The target was a Neisseriales protein of the NAD dependent epimerase/dehydratase family.

Target sequence: MHDLLIFGATRNSGWLLAGVARRHGLSVAAMVRPDSPAEALRELGVTVLSGDAFSEADCCAAIEAARPRWLVSTLGGKSADGRRIDAAGNLNVIGAAEAVPGIERALLVTSFGCGELYPQLSPAARAALGDAIRAKNLAETRWQASPLAWTLLRPGGLSHAAATGQLALA

Starting minibinder sequence: HKKRKERRLARQLRELLRLASELALRNLKREDKGNIIITIAPRDDDDDGKWRVHIVEIRYDKKKPRRRRRRVYVFDDD

Structure prediction before any mutation:
């Protein structure tokens, strides 16, 4: 059993969260695509589980293996085939989480412009991020319908960084 | 001036993601069953580096869902 299971832990906010959680002494698992390098996560002491978030079965298997208290998804983006992981992947994650007992809270990282906040985005941010925001809104709607204790986290600065192409950190 | 602005934005992004990670962890550890929306407001380029965090807690009532508590954090990135 683990304190925390993270979907999307290989970069950006998921990577930083894994590091913060490990520094706090929490046991952390992460689901990582089979073709992704995971050595940095293992060096942090994270248990690496193999799976693809487009597969609901893989999400279920990861949750069953980790038996987490807390679950976080930071999944975002679009695959090469045009599917949006921030929609389909996050729908799979919460559906799988509902099937496994013991999860105390499920947290989804989205973006500032989601929900009722969309009109507060600049026109440039709306033009650059509209497809991502629509996909994340689908995920937010599904998570809010869950009987699990849920949290939505909407970081605002990511919208500006995404518009400039500066989301990756060293 | 574009290079200086890019470095400032990169620094702000790192600080944002660190703040988001700490808020996520703090929120995950909550013992109550409340549903929460945490918003980190966008920051202006000319801002003094403070982050505004708006937290809305949603308590579910079958007949009348209620929002009961708000909290605004001002986080300085000195």
């Amino acid at each position: 059993m683990h304190d925390l299971l993270i979907f999307g832990a290989t970069r950006n906010s998921g990577w930083l969260l894994a590091g913060v959680a490990r520094r706090h002494g929490l046991s952390v698992a992460a689901m990582v695509r089979p073709d992704s390098p995971a050595e940095a996560l293992r060096e942090l002491g994270v248990t690496v589980l193999s799976g693809d978030a487009f597969s609901e079965a893989d999400c279920c298997a990861a949750i069953e293996a980790a038996r987490p208290r807390w679950l976080v998804s930071t999944l975002g983006g679009k695959s090469a085939d045009g599917r949006r992981i921030d929609a389909a992947g996050n729908l799979n994650v919460i559906g799988a989480a509902e099937a496994v007992p013991g999860i105390e809270r499920a947290l989804l990282v989205t973006s500032f412009g989601c929900g009722e906040l969309y009109p507060q985005l600049s026109p440039a941010a709306r033009a650059a991020l509209g497809d991502a925001i629509r996909a994340k809104n689908l995920a937010e709607t599904r998570w809010q319908a869950s009987p699990l204790a849920w949290t939505l986290l909407r970081p605002g600065g990511l919208s500006h960084a995404a518009a400039t192409g500066q989301l990756a950190l060293a | 001036h574009k290079k200086r602005k890019e470095r400032r934005l990169a620094r702000q992004l790192r600080e944002l993601l660190r703040l988001a990670s700490e808020l996520a962890l703090r929120n995950l550890k909550r013992e109550d069953k409340g549903n929460i929306i945490i918003t980190i407001a966008p920051r202006d380029d000319d801002d003094d580096g403070k982050w505004r965090v708006h937290i809305v807690e949603i308590r579910y009532d079958k007949k009348k869902p209620r929002r009961r508590r708000r909290r605004v954090y001002v986080f300085d990135d000195d």

All structures and outcomes described here were predicted by computation, and none was checked by experiment.

## Step 1: L25->F/R30->M

With L25->F/R30->M, the design outperformed the start in silico and became the running best. On the binder's first helix, L25 had touched target H24 and L26; the larger F25 also reached L17, V20 and A21, a nonpolar patch suited to an aromatic ring. In the following loop, M30 made no steady contact but removed a positive charge near target R105. Better packing, less repulsion or both could explain the gain.

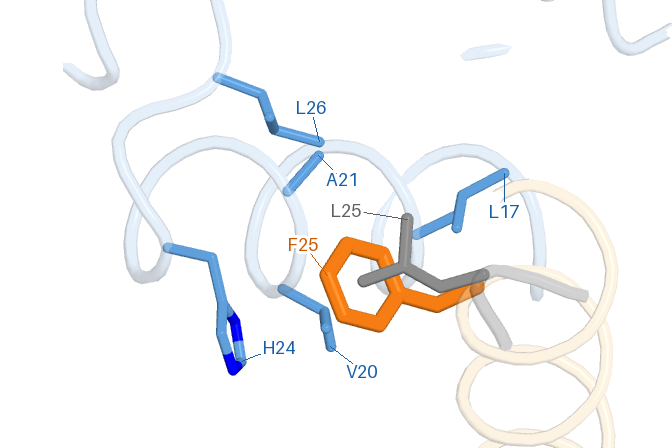
L25->F beside target L17, V20, A21, H24 and L26, with the old side chain gray, the new one orange and target residues blue. The close-ups each come from a single predicted structure, whose polar contacts are dashed; a bond that most other predictions lack is treated as absent in the text.

## Step 2: A20->T/N35->I/I38->A

The modelled interface improved with A20->T/N35->I/I38->A, and all three mutations were carried forward. Helix residue T20 added target S13 and V109 to alanine's contact with P155. On the binder's first strand, position 35 moved from target W150 to L152 and R154, while position 38 gave up packing against T151 and L153.

The pose shifted, sliding the strand pairing by two residues: binder A38 now made the backbone hydrogen bonds to target R154 and G156 formerly made by binder I40. The new side chains may have favored this register, though none could be credited alone.

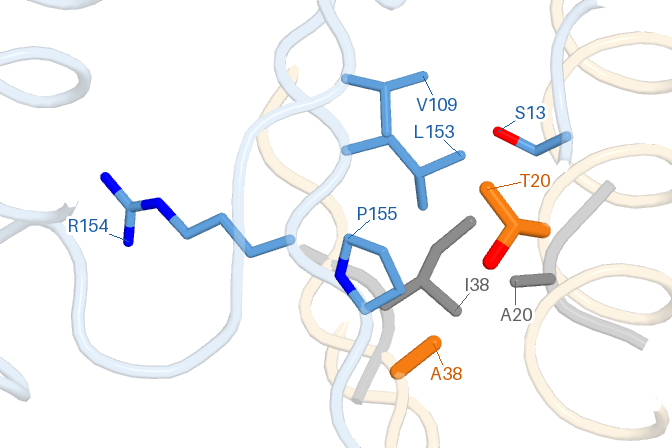
I38->A and A20->T near target S13, V109, L153, R154 and P155, with the old binder laid onto the new pose.

## Step 3: I35->V/P42->H/D44->N

The I35->V/P42->H/D44->N variant was predicted to bind far worse than the running best. Binder I35 had rested on target L152 and R154, P42 had touched S159 and hydrogen-bonded through its backbone to H160, and loop residue D44 had only grazed H160. The variant could not be placed reliably, so no new contacts were available to explain the loss.

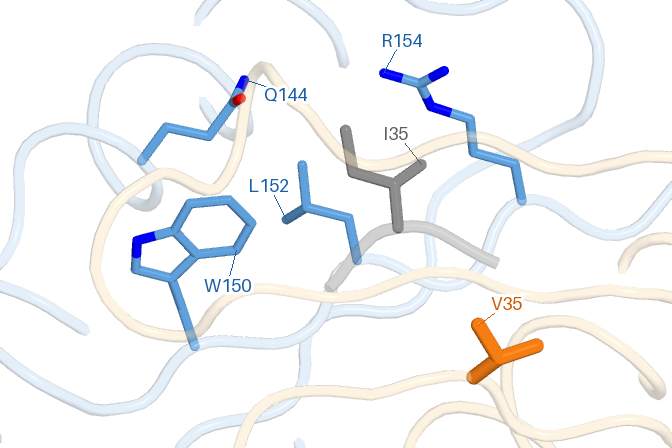
I35->V laid onto the earlier pose, near target Q144, W150, L152 and R154.

## Step 4: N27->A/K33->P/T39->V

N27->A/K33->P/T39->V left predicted binding about the same and was not kept. At the helix end, A27 lost a backbone hydrogen bond to target R105, and loop residue P33 kept target W150 but lost A149. Strand residue V39 retained target F112 and L158 while trading G156 for L167. Valine resembles threonine in shape, which probably suited those nonpolar neighbors.

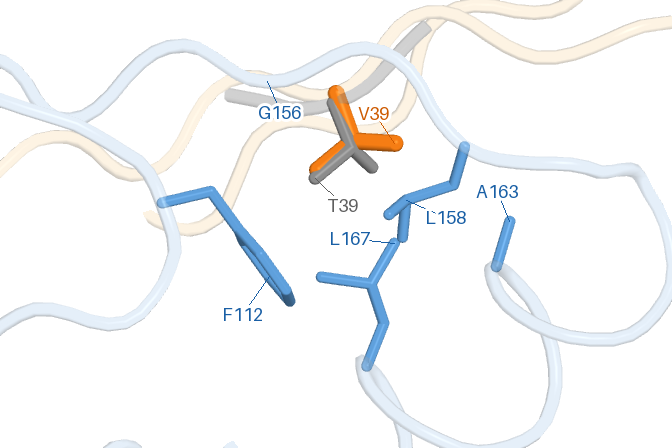
T39->V among target F112, G156, L158, A163 and L167.

## Step 5: D32->E/P42->S

D32->E/P42->S underperformed badly in silico and was dropped. Binder D32 had made a backbone hydrogen bond to target R105 just before the first strand, while P42 met target S159 and H160 at its far end. No dependable pose remained. A second collapse involving P42 suggested that proline's rigidity mattered, although D32->E could also have been responsible.

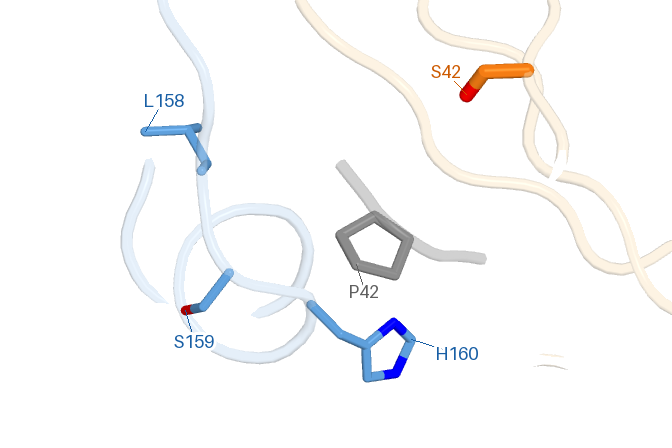
P42->S laid onto the earlier pose, beside target L158, S159 and H160.

## Step 6: Q12->M/I36->V/T39->V

After Q12->M/I36->V/T39->V, the modelled interface was about as good as before, and the running best stood. Helix residue M12 lost glutamine's hydrogen bond to the target L158 backbone but lay against G157 and L158. On the strand, V36 lost target T151 yet kept L153 and its backbone pairing with L152 and R154; V39 still touched F112 and L158. Preserved pairing may have made these trades affordable.

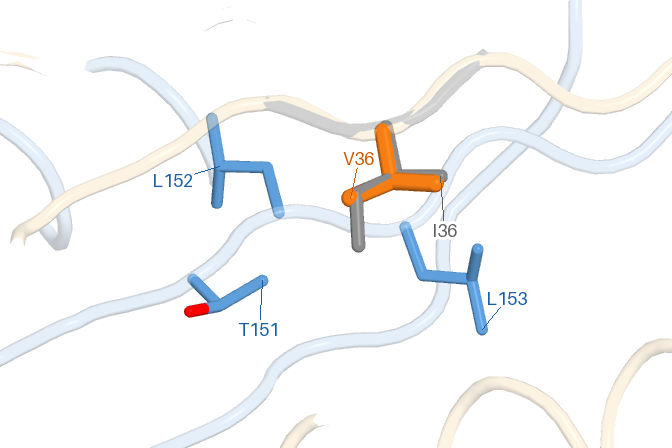
I36->V beside target T151, L152 and L153.

## Step 7: L16->Y/A24->L/D32->L

The design carrying L16->Y/A24->L/D32->L was expected to be a much weaker binder and was set aside. Binder position 16 moved from target P155 and G156 to L158. Binder L24 added target V109 and L153 to its contacts, and L32 added a backbone hydrogen bond to T151, but binder Q12 and L17 lost contacts. Extra bulk on the helix face may have disturbed its seating.

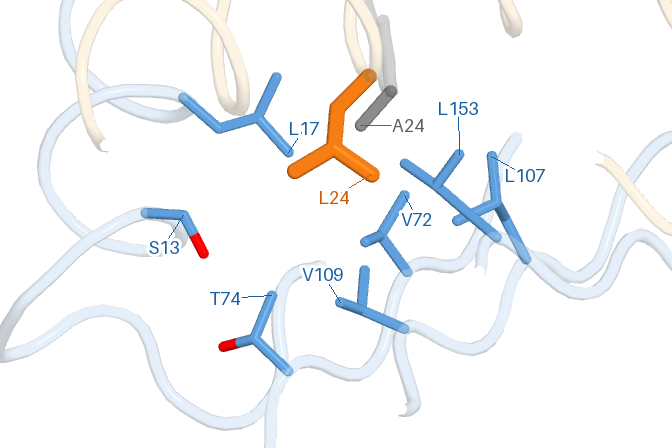
A24->L among target residues including L17, L107, V109 and L153.

## Step 8: F25->L/G34->T

F25->L/G34->T roughly matched the running best in silico and did not replace it. Binder L25 covered target L17, V20, A21 and H24, missing only L26, so the aromatic ring appeared dispensable in this pose. Binder T34 preserved glycine's backbone pairing with target W150 and L152.

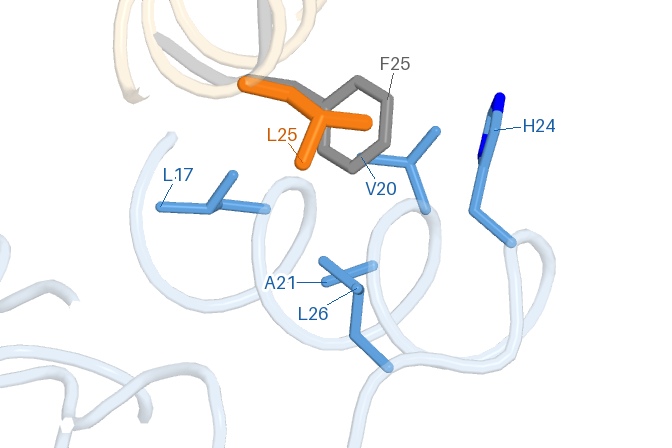
F25->L against target L17, V20, A21, H24 and L26.

## Step 9: S21->A/L28->M/K29->R

With S21->A/L28->M/K29->R, the modelled interface deteriorated sharply, and the mutations were discarded. Binder A21 still touched target L16 and L17, and R29 still touched W70. At the helix end, M28 kept target L4 and W70 and gained V72, but lost its backbone hydrogen bond to W70. Binder Q12 also lost target G157 and L158, so a change at one end may have unsettled the whole helix.

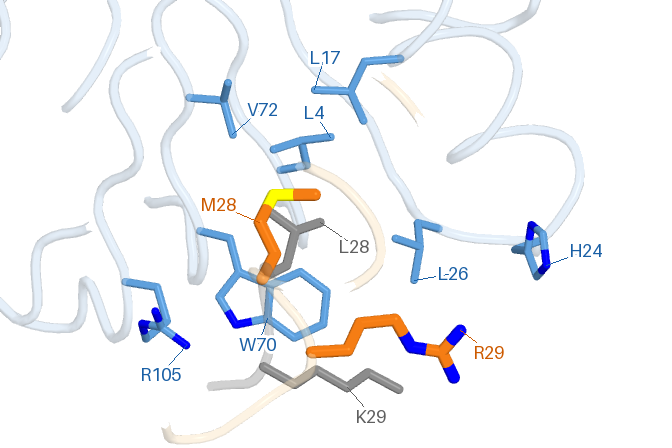
L28->M and K29->R near target residues including L4, W70, V72 and R105.

## Step 10: A38->I/P42->Q/D44->N

A38->I/P42->Q/D44->N was predicted to bind far worse and was not adopted. Binder A38 had paired with target R154 and G156, with P42 and D44 near H160; the variant had no trustworthy pose. Isoleucine might have fitted the shifted strand poorly, but the loss of proline again confounded the result.

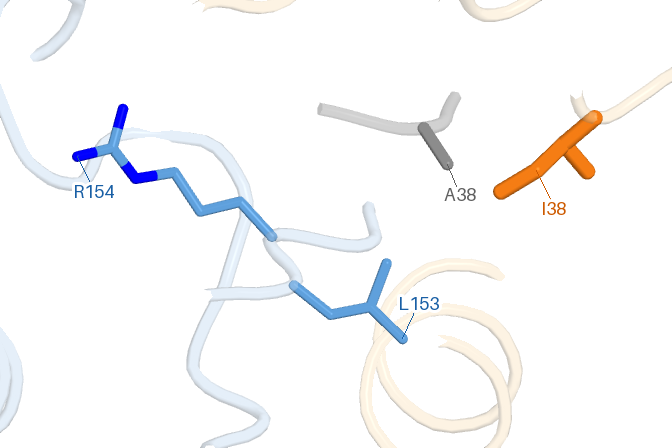
A38->I laid onto the earlier pose, beside target L153 and R154.

## Step 11: L28->M/K33->D/H54->F

The combination L28->M/K33->D/H54->F greatly underperformed in silico, leaving the running best unchanged. Binder L28 had contacted target L4 and W70, K33 had lain against A149 and W150, and second-strand H54 had met L167. Without a reliable pose the cause stayed unclear, though L28->M had now featured in two large losses.

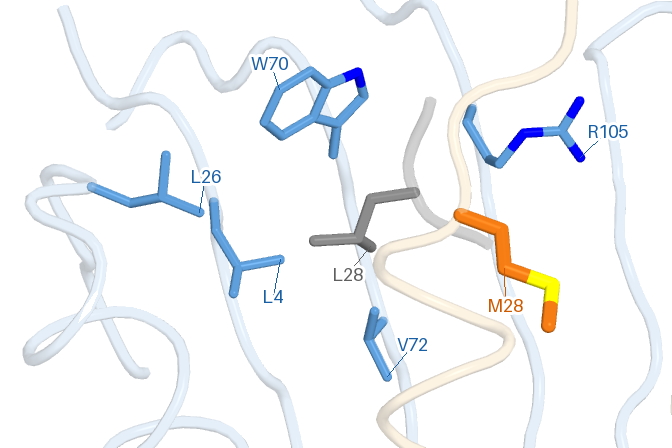
L28->M laid onto the earlier pose, near target L4, L26, W70, V72 and R105.

## Step 12: L17->N/G34->T

L17->N/G34->T was expected to bind about as well as the running best, which was retained. Binder N17 touched target N12 and S13 as leucine had, and these polar neighbors plausibly had little need for a hydrophobic partner. Binder T34 again kept the pairing with target W150 and L152.

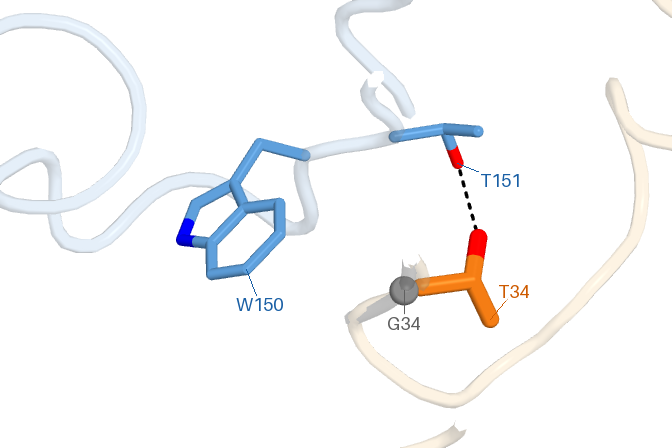
G34->T beside target W150 and T151.

## Step 13: L17->N/S21->A

Under L17->N/S21->A, the modelled interface held steady, and neither mutation was carried forward. Binder N17 stayed against target N12 and S13, and binder A21 against target L16 and L17. The serine hydroxyl therefore seemed unnecessary, which pointed to L28->M or K29->R as the likelier cause of the loss in step 9.

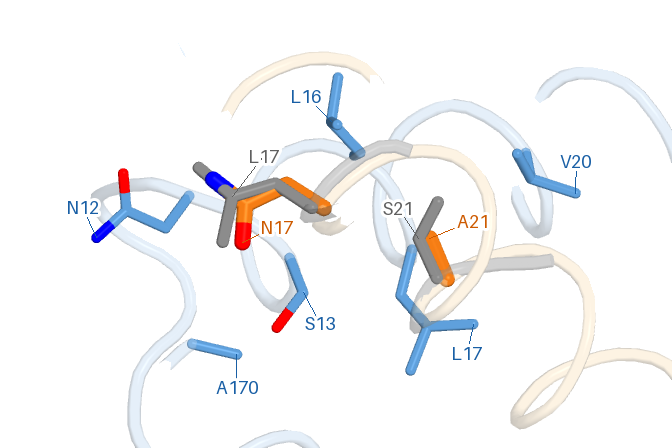
S21->A and L17->N near target residues including N12, S13, L16 and L17.

## Step 14: Q12->M/D32->E

Q12->M/D32->E was predicted to bind much worse and was rejected. Binder M12 had no steady hold where glutamine had met target G157 and L158. Binder E32 merely brushed target R105, and both it and neighboring E31 lost their backbone hydrogen bonds to that residue. Because Q12->M had been tolerated in step 6, suspicion fell on D32->E, whose longer side chain may have distorted the loop despite keeping its charge.

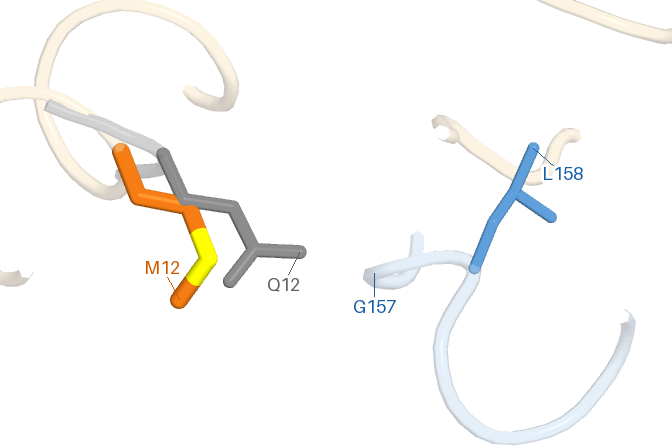
Q12->M beside target G157 and L158.

## Step 15: S21->F/M30->D

With S21->F/M30->D, the modelled interface deteriorated severely, and the running best stayed in place. Binder F21 kept target L17 but left L16 for L4 and L26, while D30 lost the backbone hydrogen bond that M30 had made to target R105. The pose shifted, stripping binder Q12 of its contacts and bringing binder R14 near the similarly charged target R23. The bulky ring may have displaced the helix, though its effect was not isolated.

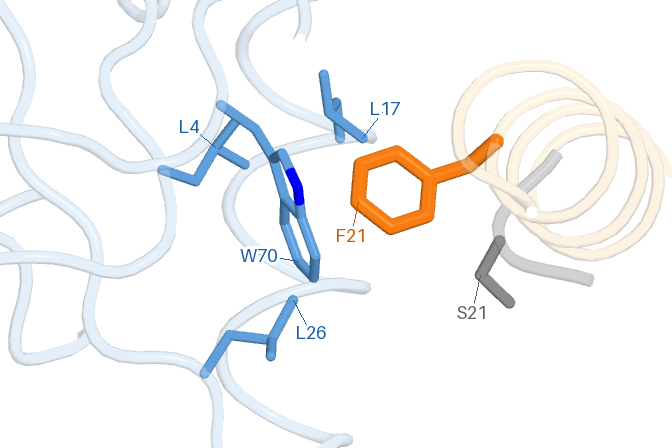
S21->F near target L4, L17, L26 and W70, with the old binder laid onto the new pose.

## The resulting design

The best design overall came from step 2 and carried A20->T/L25->F/R30->M/N35->I/I38->A. It had a confidently modelled interface and was predicted to bind far better than the start.

Final sequence: HKKRKERRLARQLRELLRLTSELAFRNLKMEDKGIIIATIAPRDDDDDGKWRVHIVEIRYDKKKPRRRRRRVYVFDDD

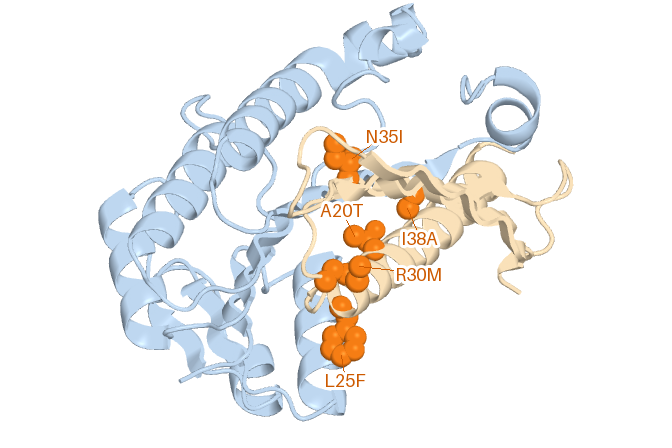
The whole final complex, with the target pale blue, the binder pale orange and side chains that differ from the start as orange spheres.

## What the predictions favored

The predictions favored a binder strand, positions 34 to 40, paired backbone to backbone with target W150 to L158. The best version had nonpolar residues at 35 to 37, a small alanine at 38 and proline at 42. Alongside it, the helix covered a largely nonpolar surface using leucines at binder positions 16 and 28, small side chains at 20, 21 and 24, and phenylalanine or leucine at 25. The connecting loop, with uncharged M30 and short, acidic D32, held target R105 through its backbone.

Binder N17, A21, T34, V36 and V39 appeared tolerable but brought no predicted gain. Large predicted losses accompanied every replacement of binder L28, D32 or P42, and bulkier residues at 16, 21 or 24. The predictions argued for avoiding those mutations, with the caveat that each was tried only alongside others.